# Designing a minibinder for a SUKH-3 domain protein

The binder covers a surface of strands and loops where aromatic rings lie among charged and polar side chains. This surface belongs to a SUKH-3 domain containing protein from Actinomycetes. Every structure and effect described here is a prediction, with no binding measurements behind it.

Target sequence: MSGYDDASRQQKLLDAFPGASRVDVGSASVDHVSRLYELAGYEVGAELRGFLEEYRECSILWMYREMEDGVRIDAERALSFYPGNIRVFSQRVGRPLIPIGSAFETEEVVLIASDGDVFLAGDPGIQYVGNGFKQSMQAMISGNWDKTFF

The starting binder, a helical protein of 72 residues, is the first running best: DLEELFEEAKEVFEEVEEKMGDEKTIRVLAKHIEELREMVDDFEENGDDEEEEEKIMKKISKLSIILKRDYL

All substitutions are in the binder.

## 1. V28A and R69V

Does the V28A/R69V variant weaken or strengthen association with the target?

Result: It is predicted to weaken it greatly, and no reliable complex emerges. In helix 2, V28 rests against target F149. In helix 3, R69 contacts target Y64 and F104, hydrogen-bonds to T106 and forms a salt bridge with E108. Both side chains shrink, so either could be responsible.

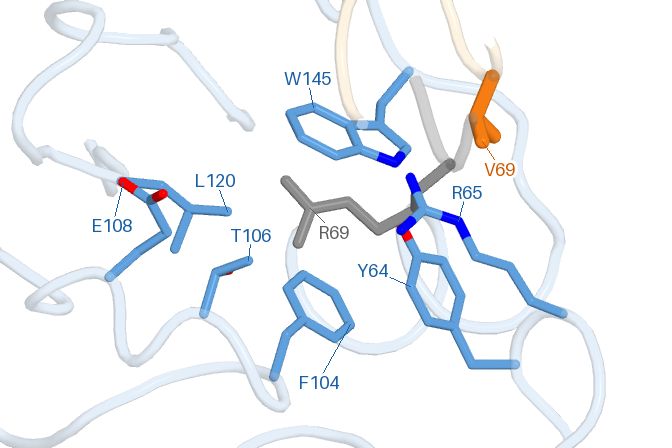
R69V near target Y64, F104, T106 and E108, with the old side chain gray, the new one orange and target residues blue. Only one of the repeated predictions is pictured each time, with dashes for its possible hydrogen bonds; the text goes by what most predictions agree on, which may be fewer bonds.

## 2. R69K

Would R69K hurt how this binder sticks?

Result: Yes, it is predicted to hurt badly, again leaving no dependable binding arrangement. Lysine keeps the positive charge, which suggests that the site also needs arginine's reach and its flat, hydrogen-bonding guanidinium group.

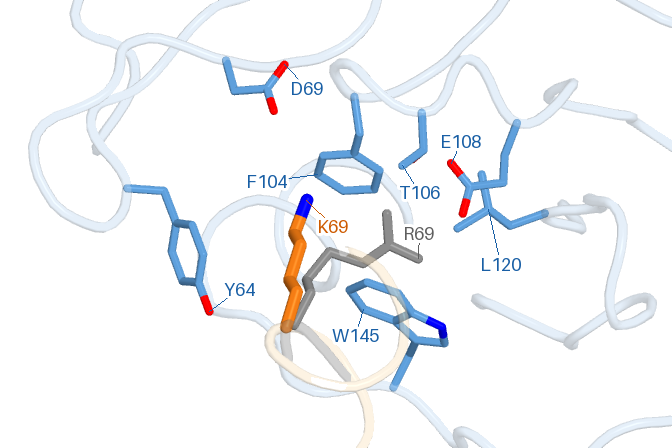
R69K, overlaid on the earlier design's pose, near target Y64, T106 and E108.

## 3. L29Q and K58L

Is L29Q with K58L harmful or helpful?

Result: Harmful, the prediction says. In helix 2, Q29 trades contact with target F149 for packing and a backbone hydrogen bond at P124. In helix 3, position 58 loses its faint touch on target E107. Other contacts shift, with binder V28 also leaving F149, so poorer nonpolar cover of that ring may contribute.

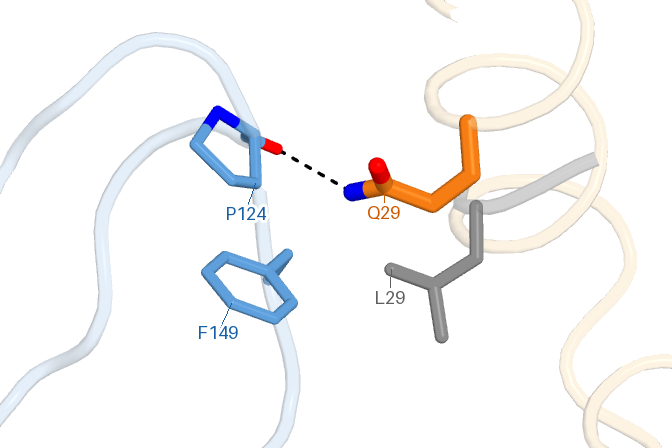
L29Q beside target P124 and F149.

## 4. T25S and R69W

Does the T25S/R69W variant weaken or strengthen the association?

Result: The model has it far weaker, with no trustworthy placement. Serine removes a methyl group from T25, which meets target F149 from helix 2. Tryptophan cannot pair with target E108 as arginine does, a plausible but unisolated cause.

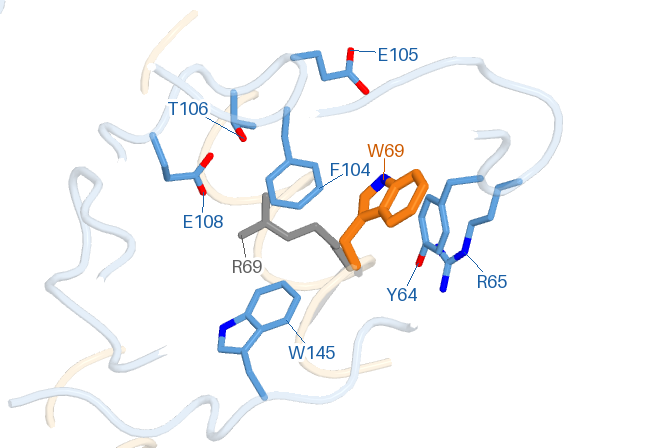
R69W, overlaid on the earlier design's pose, near target Y64, F104 and E108.

## 5. L63F and Y71F

Would L63F with Y71F hurt binding?

Result: No, it should actually help, and this variant becomes the running best. In helix 3, F63 settles against target P124, which leucine only grazes. F71 gives up hydrogen bonds to target Q127 and the K147 backbone but still lies against K147 and F149. Binder K24 now reaches target F150, while T25 gains contact with T148 and a hydrogen bond to the F149 backbone. Better packing may outweigh the lost bonds.

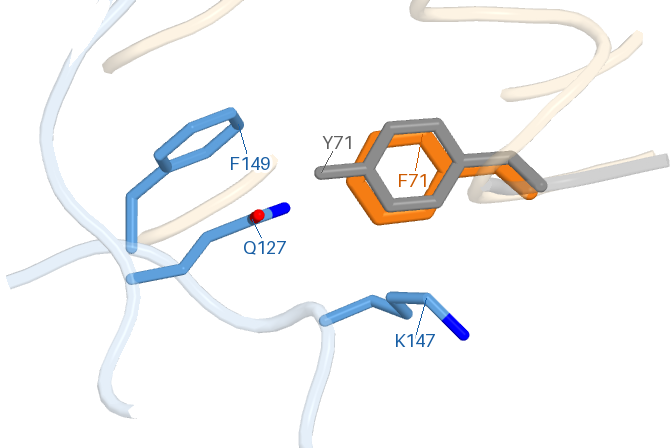
Y71F among target Q127, K147 and F149.

## 6. K24Q and R69H

Is K24Q with R69H harmful or helpful?

Result: Very harmful, as computed. In helix 2, Q24 preserves contact with target F150. The shorter, mostly neutral H69 touches only target R65, abandoning arginine's partners, including E108. That loss is the likelier cause, though binder T25, I65 and I66 also shed contacts.

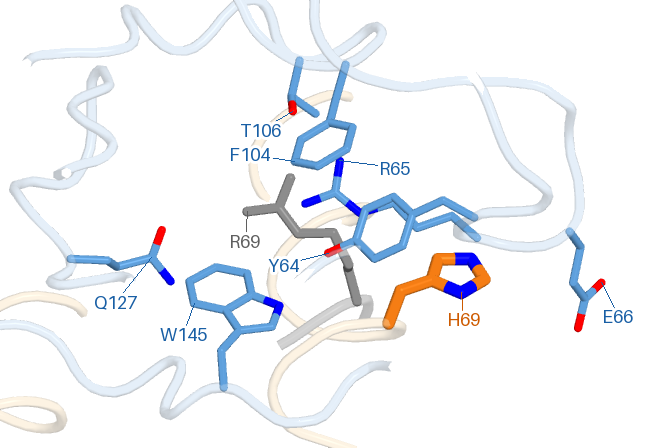
R69H near target Y64, R65, F104 and T106.

## 7. I65M

Does the I65M variant weaken or strengthen the association?

Result: It is expected to do neither. Methionine leans from helix 3 onto target E105 and T106 as isoleucine does, so this loop seems to accept either nonpolar shape. I65 stays.

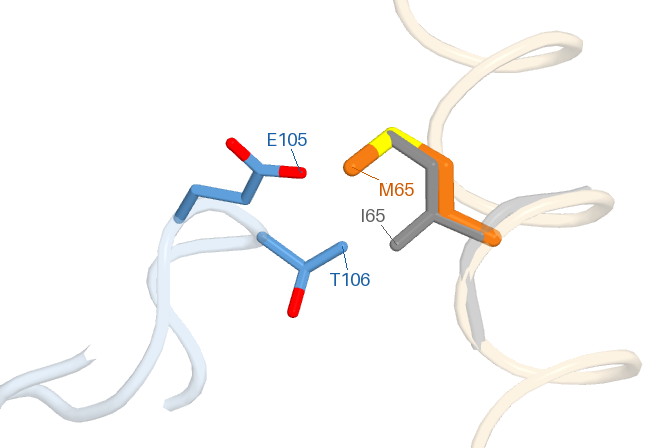
I65M against target E105 and T106.

## 8. I66T

Would I66T hurt how the binder sticks?

Result: No, the model shows no real effect, and I66 stays. From helix 3, isoleucine contacts target T106, E108 and P124, while the smaller threonine merely brushes T106 and E108. Binder K24 and T25 also rearrange their contacts. The contacts do not explain why the lost packing costs so little.

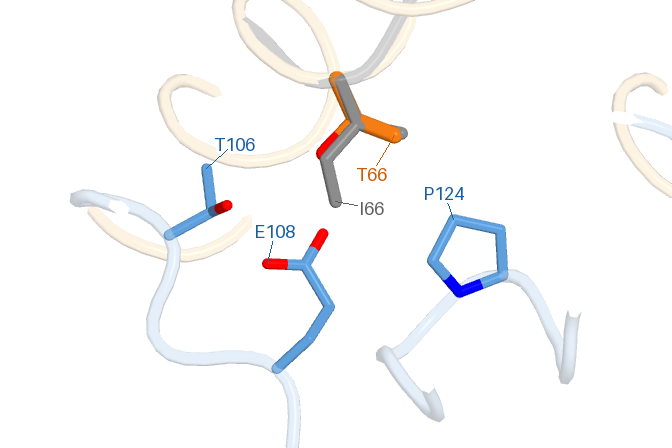
I66T near target T106, E108 and P124.

## 9. T25V and K59Q

Is T25V with K59Q harmful or helpful?

Result: Severely harmful in the prediction, with no credible complex. Valine lacks the hydroxyl of T25, the residue that hydrogen-bonds to target F149's backbone. Neutral glutamine cannot keep the salt bridge from K59, in helix 3, to target D123. Either loss could matter.

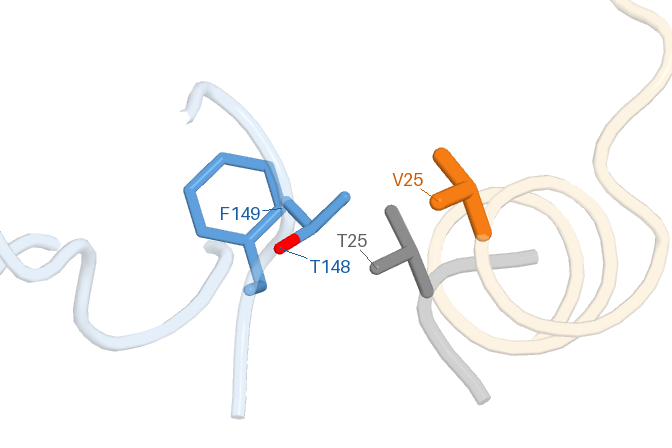
T25V near target T148 and F149.

## 10. V28I

Does the V28I variant weaken or strengthen the association?

Result: It is predicted to strengthen it, and I28 joins the running best. The partner remains target F149, so no new contact explains the gain. The extra carbon may simply fit more snugly against the ring.

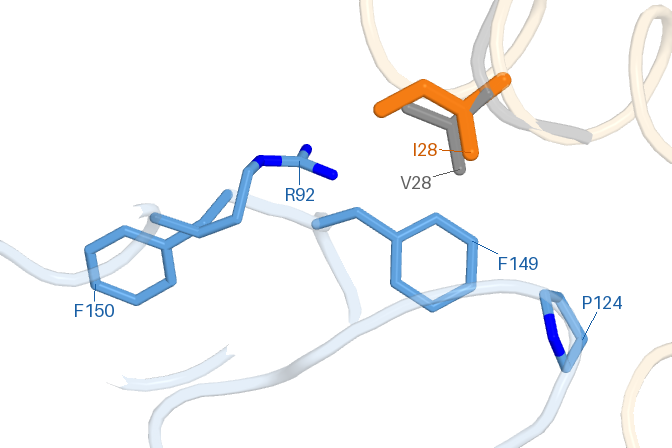
V28I near target P124, F149 and F150.

## 11. H32Y and D70N

Would H32Y with D70N hurt binding?

Result: No, the predicted effect is negligible, and neither is kept. In helix 2, Y32 retains histidine's packing against target D123 and P124 and adds a hydrogen bond to D123. In helix 3, N70 meets target K147 and hydrogen-bonds to Q127 just as aspartate does. Binder I28 also reaches target F150. The effects could be small or could cancel.

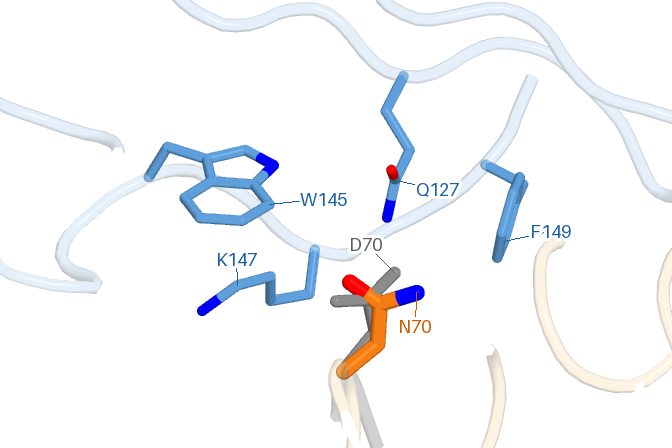
D70N near target Q127, W145 and K147.

## 12. H32Y and K62N

Is H32Y with K62N harmful or helpful?

Result: Helpful, according to the model, and both enter the running best. Y32 again hydrogen-bonds to target D123. In helix 3, N62 keeps contact with target T106 but forfeits lysine's salt bridge to E107. An exposed ion pair may be worth little, though neither substitution is tested alone.

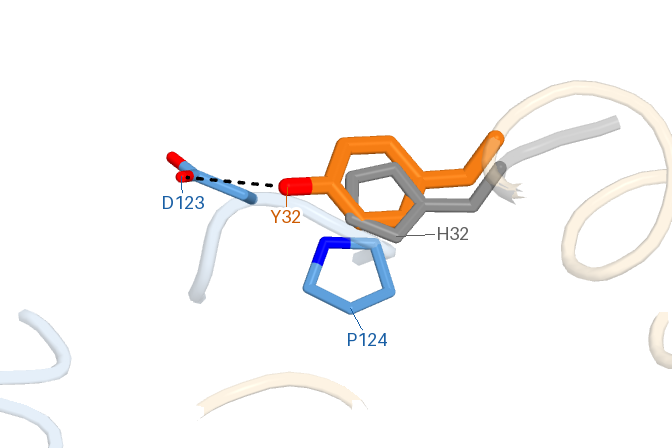
H32Y beside target D123 and P124.

## 13. T25Y and Y32I

Does the T25Y/Y32I variant weaken or strengthen the association?

Result: It is computed to weaken it sharply. Bulky Y25 still touches target F149 but loses the backbone hydrogen bond and T148. I32 keeps target P124 but leaves D123. Binder D22 and K24 also lose hold of target T148 and F150, suggesting a poorer fit along that loop.

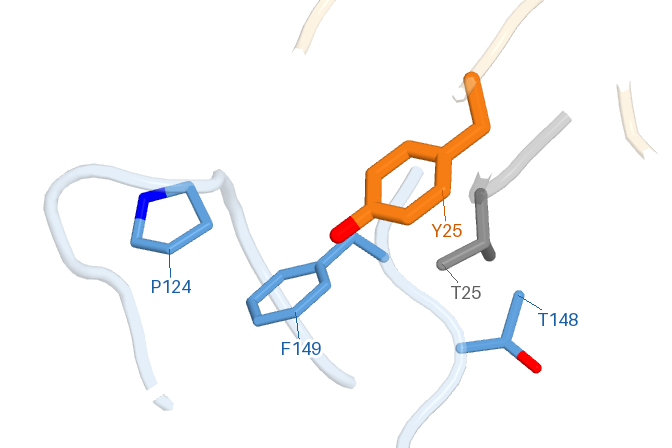
T25Y near target T148 and F149.

## 14. Y32F and D70E

Would Y32F with D70E hurt binding?

Result: Yes, it is predicted to hurt. F32 packs as tyrosine does but has no hydroxyl to offer target D123. The longer E70 keeps its partners and reaches target W145, yet brings negative charge close to E108. Repulsion and the missing bond may outweigh new hydrogen bonds from binder K68 and R69.

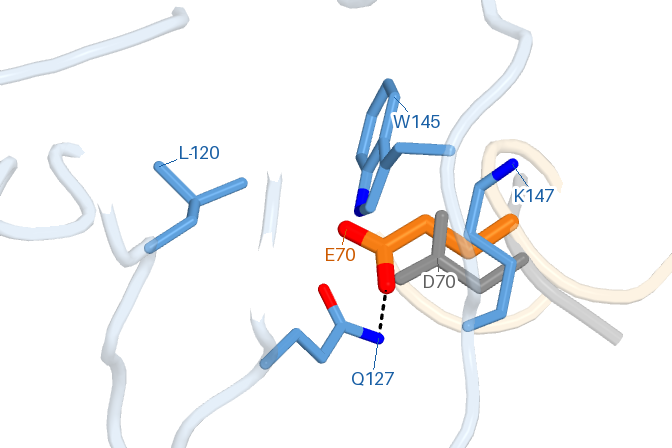
D70E near target Q127, W145 and K147.

## 15. N62K and F71Y

Is N62K with F71Y harmful or helpful?

Result: Harmful, as modelled. Both restore starting residues. K62 regains its salt bridge to target E107, and Y71 its hydrogen bonds to Q127 and the K147 backbone, but the ring leaves F149. Here, nonpolar contact may be worth more than polar bonds that must compete with water.

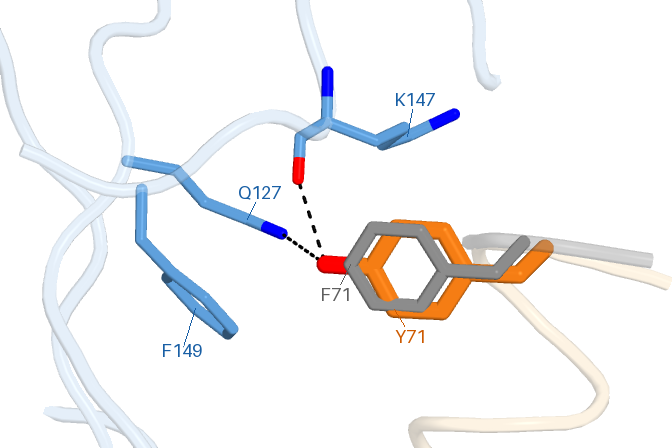
F71Y among target Q127, K147 and F149.

## 16. D22N and I66L

Does the D22N/I66L variant weaken or strengthen the association?

Result: Neither, by the prediction, so the running best stands. In a binder loop, N22 keeps aspartate's contact with target T148. L66 holds target P124 and exchanges T106 and E108 for F149, perhaps an even trade.

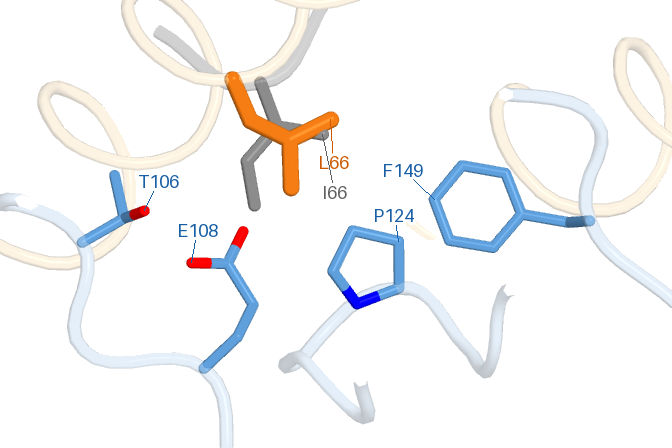
I66L among target T106, E108, P124 and F149.

## What this target wants

The overall best is variant 12, carrying V28I, H32Y, K62N, L63F and Y71F. It has a confidently modelled interface and is predicted to bind far better than the start.

Final sequence: DLEELFEEAKEVFEEVEEKMGDEKTIRILAKYIEELREMVDDFEENGDDEEEEEKIMKKISNFSIILKRDFL

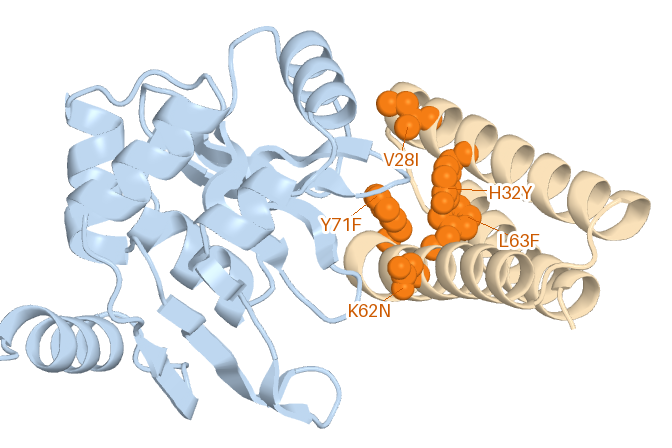
The final complex, with the target pale blue, the binder pale orange and side chains that differ from the start as orange spheres.

The predictions favor arginine at binder position 69, paired with target E108; even lysine fails to replace it. They also favor nonpolar packing, with binder I28, L29 and F71 around target F149 and binder F63 against target P124. Binder Y32 and K59 supply a hydrogen bond and a positive charge for target D123, while the small, polar T25 meets target F149's backbone and N62 suffices beside target T106. Of these preferences, only R69 and I28 rest on single substitutions.

Binder positions 22, 65 and 66 appear tolerant of the changes tried. The predictions argue against replacing R69 and, more tentatively, against altering T25, removing partners for target D123, placing polar residues at 29 or 71, or extending an acid from position 70 toward target E108.